Designing a minibinder against a HigA family antidote protein

The target is an addiction module antidote protein of the HigA family from Methylobacterium.

Target sequence: MSAGYTLAKPFHPGGFVRRKILEPRNLTIMGAAALLGVTRQGFSEFLNERASLTVDMAFHIEKAFGFNAEALMDMQTRYDLAILRHRDRMAQMQLVAKNERQASKATGTVRPAGVRRSAA

Starting binder sequence: SRRRRIIIAILRIAKAIVKRMIARLKNGGDGSAATDARIFELERFLLKLDYKEALEEQELEAEEEEEAQ

Co-folded model of the target and the binder:
């Protein structure tokens, strides 16, 4: 439940390139990789957000489409930091919840067995 | 926030205008190198607006998640 509680999703540059560059130009992954001079496999991993953007990839995209390589790298950095901050927040929330359960047991606020309402 | 929603709305209006300009040039264009260059520059500007909008939308989503807690 708290793990499924998603804050605003960071924008991976792979999704941006796919939706805003490739799709409007009717470019396939293979066609775009050839245009960029990069391997199809490496490009596909990036577009599917399974691989981080490299500076080399960002430069190829800039040369081909005119979109600023530094903006693409900024998206990647923001994505990476957002993921780390989210994980840190979740870990802190789990620690707080664990301490509250332990404090509840120590004070005898645990629900009595006779009030087990079918554990519903 | 309200201010961020206003900025996003302005960016969306700007994108719509630029898209219309591109469409006019593509439909009424004479095929000259000058017209093609102008289309290319407008497409680059549209990407810049797309990027700015994406950043603002990400920040708005983060703000709304905090308010919901």
């Amino acid at each position: 439940m708290s793990a499924g509680y998603t804050l605003a999703k960071p924008f991976h540059p792979g999704g941006f390139v796919r939706r805003k560059i490739l799709e409007p130009r009717n470019l396939t992954i293979m066609g775009a990789a050839a245009l960029l001079g990069v391997t199809r496999q490496g490009f596909s991993e990036f577009l599917n957000e399974r691989a981080s953007l490299t500076v080399d990839m960002a430069f190829h995209i800039e040369k081909a489409f005119g979109f600023n390589a530094e903006a693409l790298m900024d998206m990647q950095t923001r994505y990476d930091l957002a993921i780390l901050r989210h994980r840190d927040r979740m870990a802190q929330m789990q620690l707080v919840a664990k301490n509250e359960r332990q404090a509840s047991k120590a004070t005898g606020t645990v629900r009595p067995a006779g009030v087990r309402r079918s554990a519903a | 926030s309200r201010r961020r929603r206003i900025i996003i709305a302005i960016l969306r209006i700007a994108k719509a205008i630029v898209k219309r300009m591109i469409a006019r040039l593509k439909n009424g264009g004479d095929g000259s190198a000058a017209t093609d260059a102008r289309i290319f520059e407008l497409e680059r500007f549209l990407l810049k607006l797309d990027y700015k909008e994406a950043l603002e939308e990400q920040e708005l989503e983060a703000e709304e998640e905090e308010e919901a807690q």

All structures, and every gain or loss in binding described here, are computed predictions that have not been checked by experiment.

The first design carries the binder mutations L55D/Q58F/Q69D and scores far below the start. In the starting binder, Leu55 on the second helix rests against target Arg78, Gln58 grazes the target loop from Ala8 to Phe11, and the terminal Gln69 lies against target Tyr5. The mutant cannot be placed reliably on the target, so its contacts are unknown and no single mutation can be blamed. All three are dropped.

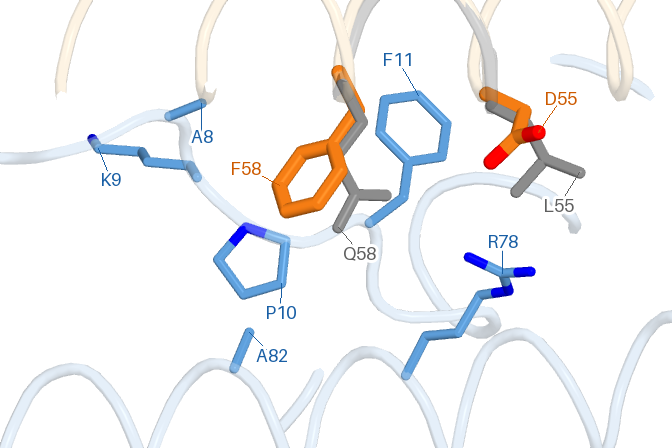
Q58F and L55D laid onto the earlier pose near target Pro10, Phe11 and Arg78, with old side chains in gray, new ones in orange and target residues in blue. Here and below, any dashes link polar atoms that lie close in one sampled model; the discussion ignores those that don't recur across predictions.

D50S, made alone in the starting binder, is expected to reduce affinity greatly. Binder Asp50, also on the second helix, packs against target Phe16 and Lys20 and forms a salt bridge with that lysine. With serine there, no dependable binding pose emerges. Serine is shorter and uncharged, which suggests that the charge pair, the packing around it, or both help to anchor the helix. Asp50 stays.

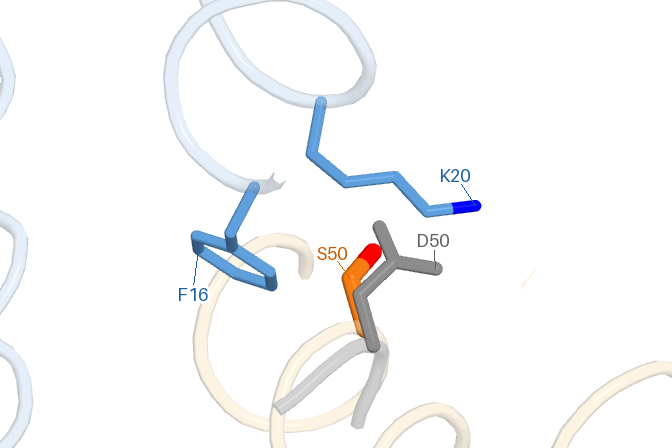
D50S beside target Phe16 and Lys20.

The next design, Y51H, ranks far lower than the start. Binder Tyr51 lies among target Phe16, Phe67, Ala71 and Met75 and makes a hydrogen bond to target Asp74. Tyrosine suits such a site because it combines a broad nonpolar ring with a polar tip. The histidine variant has no well-defined position on the target, probably because its smaller, more polar ring cannot both cover the patch and reach the aspartate. Tyr51 is retained.

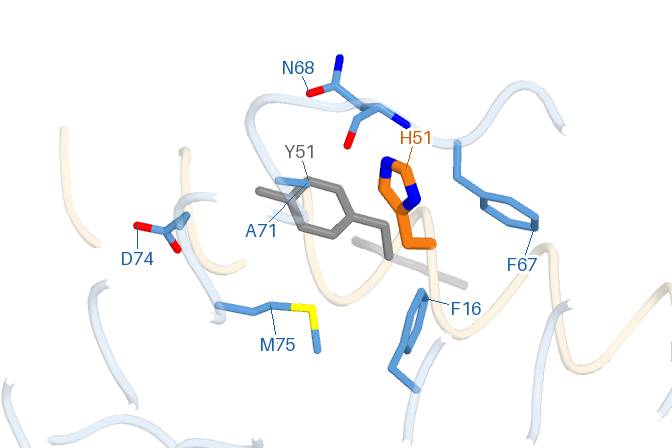
Y51H among target Phe16, Phe67, Ala71, Asp74 and Met75.

E43R reverses a charge earlier in the second helix and scores far above the start. Binder Glu43 only brushes target Arg25, whereas Arg43 packs against it, and binder Tyr51 gains a contact with target Phe11. Charge pairing does not explain the result, since two positive groups now sit close together. Arginines can stack through their flat guanidinium groups, so the added packing may outweigh the repulsion. This becomes the best design so far, and E43R is carried forward.

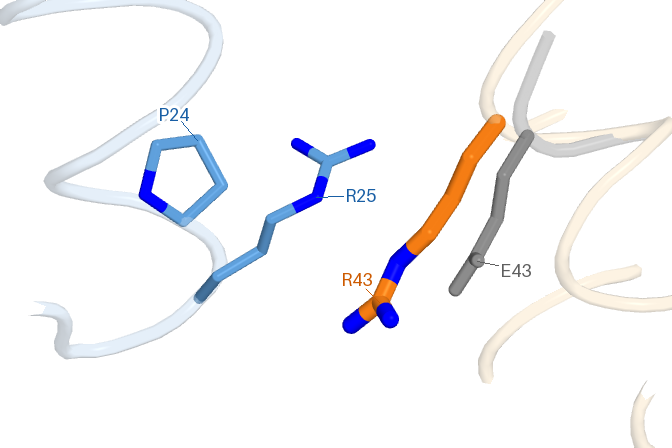
E43R next to target Pro24 and Arg25.

Applied to that design, R43W/L55W/E61T is expected to reduce affinity sharply. Before the change, binder Arg43 meets target Arg25, Leu55 sits against target Phe11 and Arg78, and Glu61 hardly reaches target Ala8 and Lys9. Afterward the complex is too uncertain to read. Two bulky tryptophans may be hard to fit at positions already in contact with the target, although the mutations cannot be judged separately. None is kept.

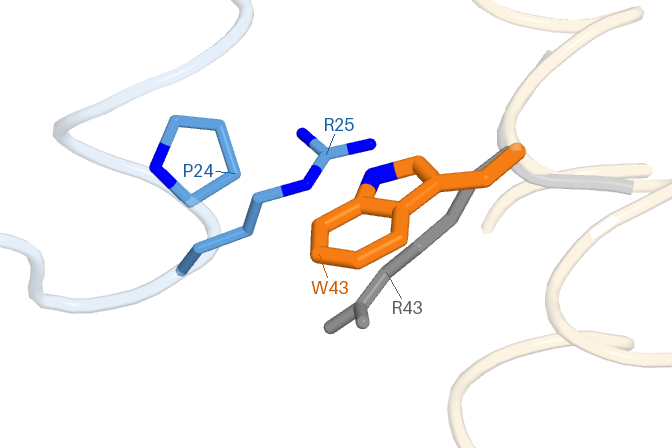
R43W laid onto the earlier pose, with target Pro24 and Arg25.

With K48N/Q58E, the binder ranks higher than the best design so far. Binder position 48 makes only glancing contact with target Phe67, whether it holds lysine or asparagine. Glu58 preserves the packing of Gln58 against target Pro10 and adds a salt bridge to target Arg78, while binder Phe40 comes to rest on target Gly66. Glutamate supplies a charge with almost no change in shape, so the new bridge is a plausible source of the gain, though a contribution from K48N cannot be excluded. Both mutations are carried forward.

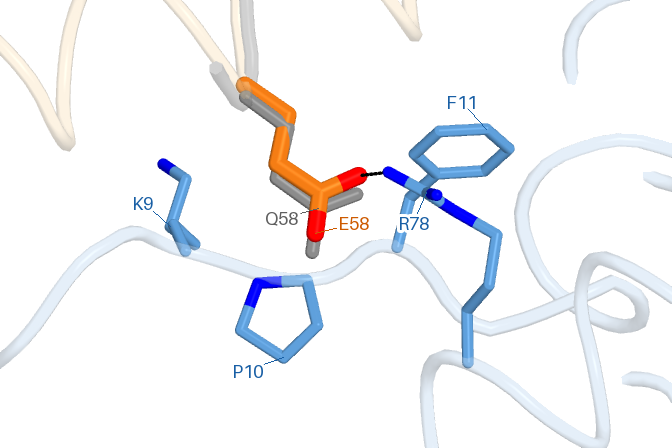
Q58E with target Lys9, Pro10, Phe11 and Arg78.

K15W/R43E/D50K scores far below the best design so far. It removes binder Lys15, on the first helix, from beside the similarly charged target Lys20, undoes E43R, and replaces binder Asp50, the salt-bridge partner of that same target lysine, with a positive residue. No trustworthy pose results. The earlier single mutations make the changes at 43 and 50 likely causes, leaving the effect of K15W unknown. The design is set aside.

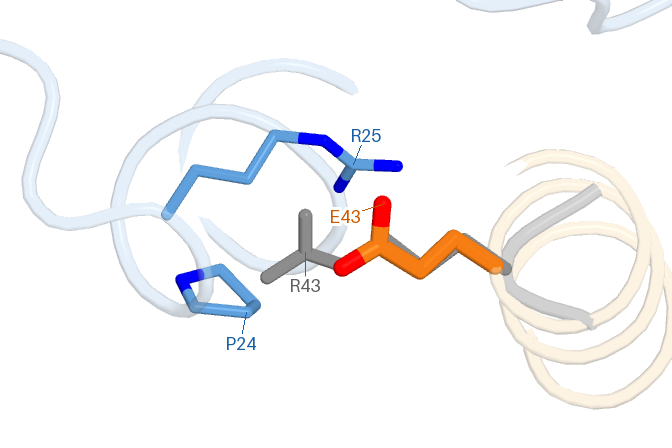
R43E superimposed on the earlier pose beside target Pro24 and Arg25.

A large reduction in affinity is expected from L47Q/A62L. Binder Leu47 nestles against target Ile21, Phe67 and Lys20, whereas Ala62 scarcely meets target Ala8. The mutant does not settle into a convincing complex. Because Leu47 is much more involved in the interface, putting a polar amide into its largely nonpolar surroundings is the more probable cause. Neither mutation is adopted.

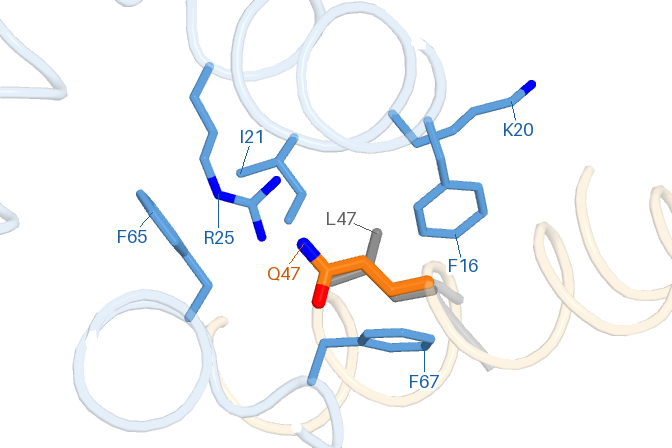
L47Q laid onto the earlier pose among target Phe16, Lys20, Ile21 and Phe67.

R43Q/A54Q ranks lower than the best design so far. Both new side chains keep their partners, with binder Gln43 against target Arg25 and Gln54 against target Phe11. The differences lie elsewhere. Binder Phe40 leaves target Gly66, and binder Tyr51 and Leu55 lose target Phe11, although Leu47 gains target Phe16. This pattern suggests a shift in how the helix sits, which either mutation could cause. Both are discarded.

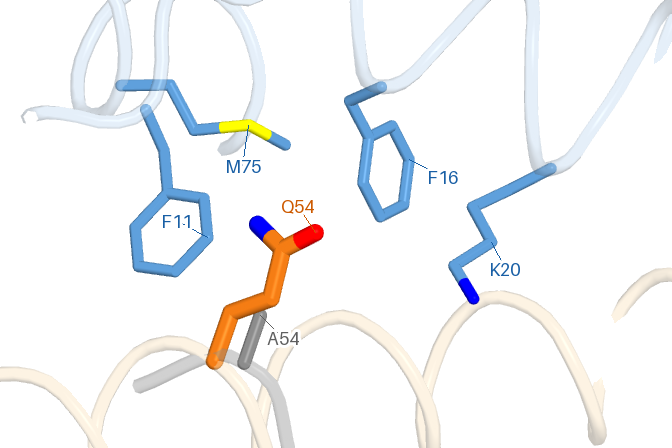
A54Q with target Phe11, Phe16, Lys20 and Met75.

The pair N48Y/E58D scores below the best design so far. Even as tyrosine, binder position 48 only skims target Phe67. Binder Asp58 keeps the negative charge of Glu58 but loses its salt bridge to target Arg78 and its packing against target Pro10, and binder Tyr51 slips away from target Phe11. Aspartate is one methylene shorter than glutamate, so reach appears to matter here as well as charge. Asn48 and Glu58 remain.

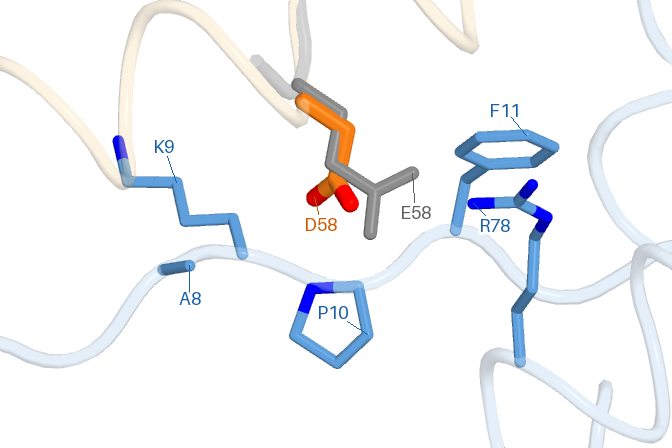
E58D near target Arg78 and the target loop from Ala8 to Phe11.

R43E/E58Q is expected to reduce affinity relative to the best design so far. Binder Glu43 now forms a salt bridge with target Arg25, while Gln58 gives up the bridge to target Arg78 and moves from target Pro10 to Phe11. Binder Arg44 also loses a hydrogen bond to the backbone of target Gly66, and binder Tyr51 loses target Phe11. The new charge pair apparently does not make up for these losses, in keeping with the earlier preference for arginine at 43. Neither reversion is kept.

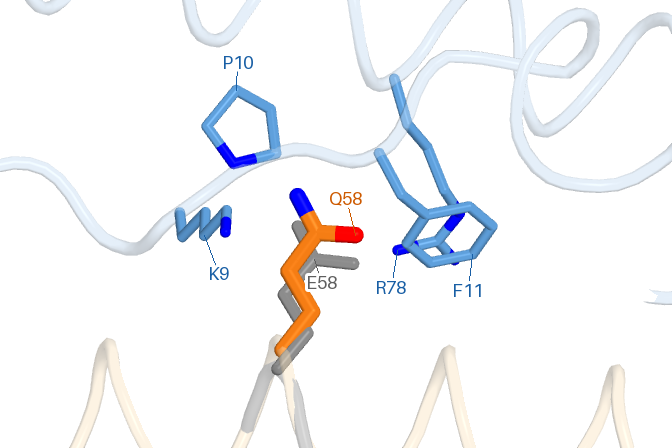
E58Q alongside target Lys9, Pro10, Phe11 and Arg78.

A54V/E61Q/A62V scores above the best design so far. Binder Ala54 touches only target Phe11, but the branched, nonpolar Val54 reaches target Phe16 as well. Where Glu61 merely grazes target Lys9, Gln61 forms a hydrogen bond to its backbone and packs against target Leu7. Val62 makes only faint contact with that leucine.

Nearby, binder Glu57 gains packing against target Phe11 and Glu58 bonds to its backbone, while binder Tyr51 and Leu55 release that residue and Tyr51 also leaves target Phe16. Better filling between the aromatic rings and a closer fit along the loop could each contribute, and all three mutations are carried forward together.

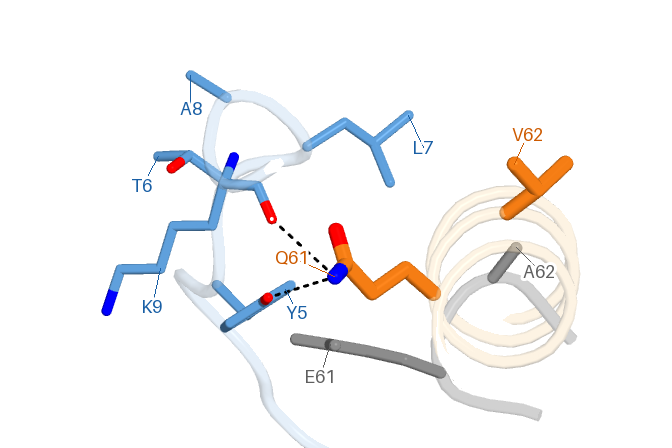
E61Q and A62V beside the target segment from Tyr5 to Lys9.

E65W ranks about level with the new best design. Binder Glu65, near the end of the second helix, has no persistent partner at this stage, while Trp65 lies against target Tyr5 and Arg89. The added contacts bring no clear benefit, perhaps because this edge of the interface is loosely held. Glu65 is left in place.

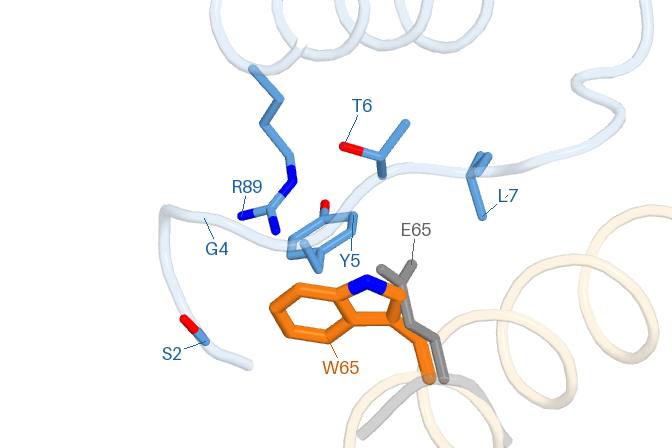
E65W with target Tyr5, Thr6, Leu7 and Arg89.

Introducing E58I/Q61L/E64M gives a design that ranks lower than the best so far. Binder Ile58 still packs against target Phe11, but its side chain can form neither the hydrogen bond to that backbone nor the salt bridge to target Arg78. Leu61 touches target Ala8 in place of Leu7 and loses the bond to the backbone of target Lys9. Binder position 64 has no stable contact either way. Although binder Glu59 picks up target Arg78, the result suggests that nonpolar packing is a poor substitute for hydrogen bonds along this loop. The mutations are dropped.

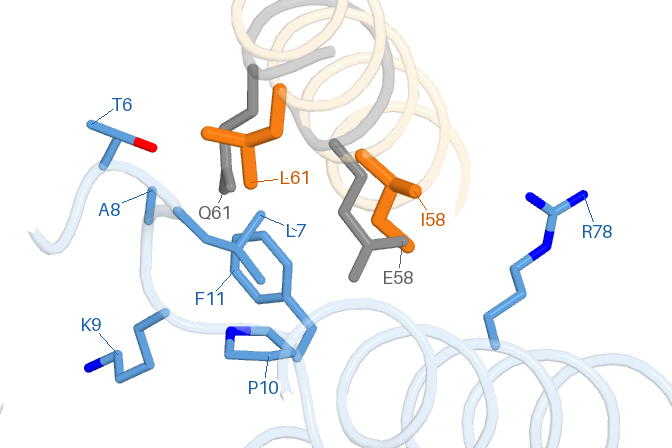
E58I and Q61L near target Leu7, Ala8, Lys9, Phe11 and Arg78.

F45A/Q61E leaves the expected affinity essentially unchanged. Neither phenylalanine nor alanine at binder position 45 holds a lasting contact with the target. Binder Glu61 keeps the interactions of Gln61 with target Leu7 and Lys9, and adds packing and a backbone hydrogen bond at target Ala8. Either polar side chain seems able to serve, which cautions against crediting E61Q alone for the earlier gain. The best design so far keeps Phe45 and Gln61.

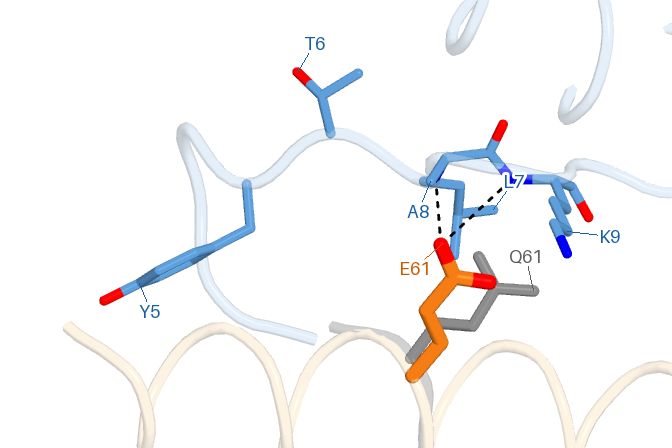
Q61E beside target Leu7, Ala8 and Lys9.

On its own, L47A scores below the best design so far. Binder Leu47 spans target Phe16, Lys20, Ile21 and Phe67, whereas Ala47 reaches only Phe67. Binder Tyr51 regains target Phe16, apparently without making up the difference. A methyl group probably leaves this site underfilled. Together with the design containing L47Q, this suggests a need for both bulk and nonpolar character, and Leu47 stays.

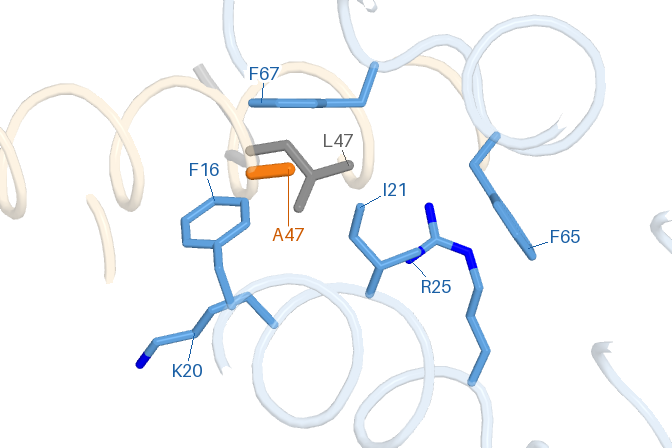
L47A among target Phe16, Lys20, Ile21 and Phe67.

E64W is expected to reduce affinity compared with the best design so far. Neither Glu64 nor Trp64, near the end of the binder's second helix, touches the target consistently, so the contacts offer no explanation. The mutation is not kept.

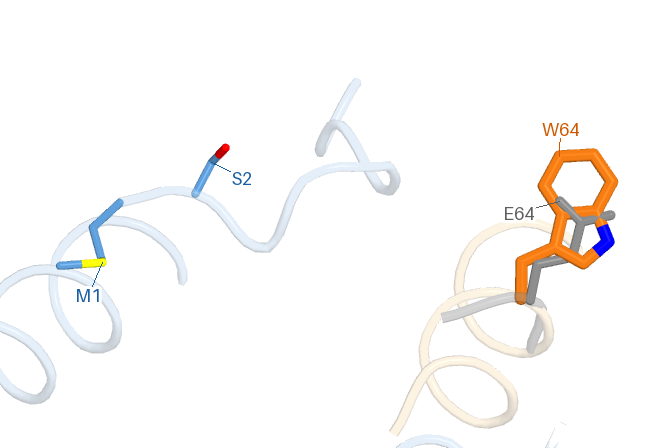
E64W with target Met1 and Ser2.

The best design overall is therefore the one obtained with A54V/E61Q/A62V, whose full set of mutations is E43R/K48N/A54V/Q58E/E61Q/A62V. It ranks far higher than the start, and its interface is predicted with confidence.

Final binder sequence: SRRRRIIIAILRIAKAIVKRMIARLKNGGDGSAATDARIFELRRFLLNLDYKEVLEEEELQVEEEEEAQ

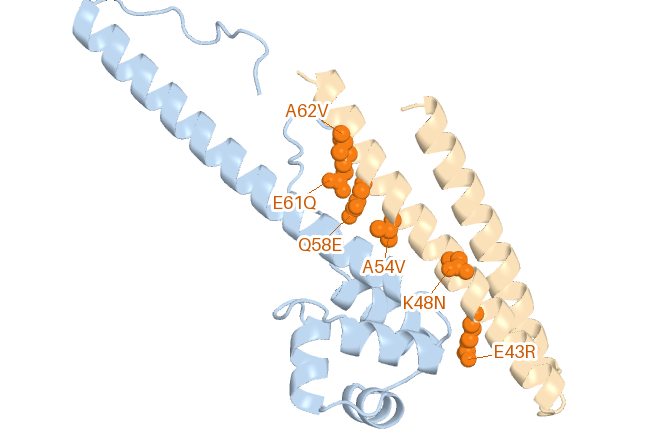
The final complex, with the target in pale blue, the binder in pale orange and the side chains that differ from the start as orange spheres.

Against this target, the predictions favor a helix with a nonpolar center and well-placed polar groups around it. At the center, binder Leu47 supplies aliphatic bulk against target Phe16, Ile21 and Phe67. Binder Tyr51 covers target Phe67, Ala71 and Met75 while bonding to Asp74, and a compact nonpolar residue such as Val54 fits against target Phe11 and Phe16. Around these, the favored binder has Asp50 paired with target Lys20, a glutamate at 58 long enough to reach target Arg78 and the Phe11 backbone, and glutamine or glutamate at 61 for the backbone of target Lys9. Arginine is favored at 43 despite the like charge of target Arg25. The evidence is firmest at binder positions 43, 47, 50 and 51, each of which was changed alone.

The predictions argue against shrinking binder Leu47 or making it polar, removing the acid at 50, exchanging Tyr51 for histidine, or making position 58 shorter or nonpolar. Binder Leu55, which lies against target Arg78, is also best left alone, although it was replaced only alongside other mutations. Tryptophan at binder position 64 or 65 offers no predicted advantage, even where it adds contacts.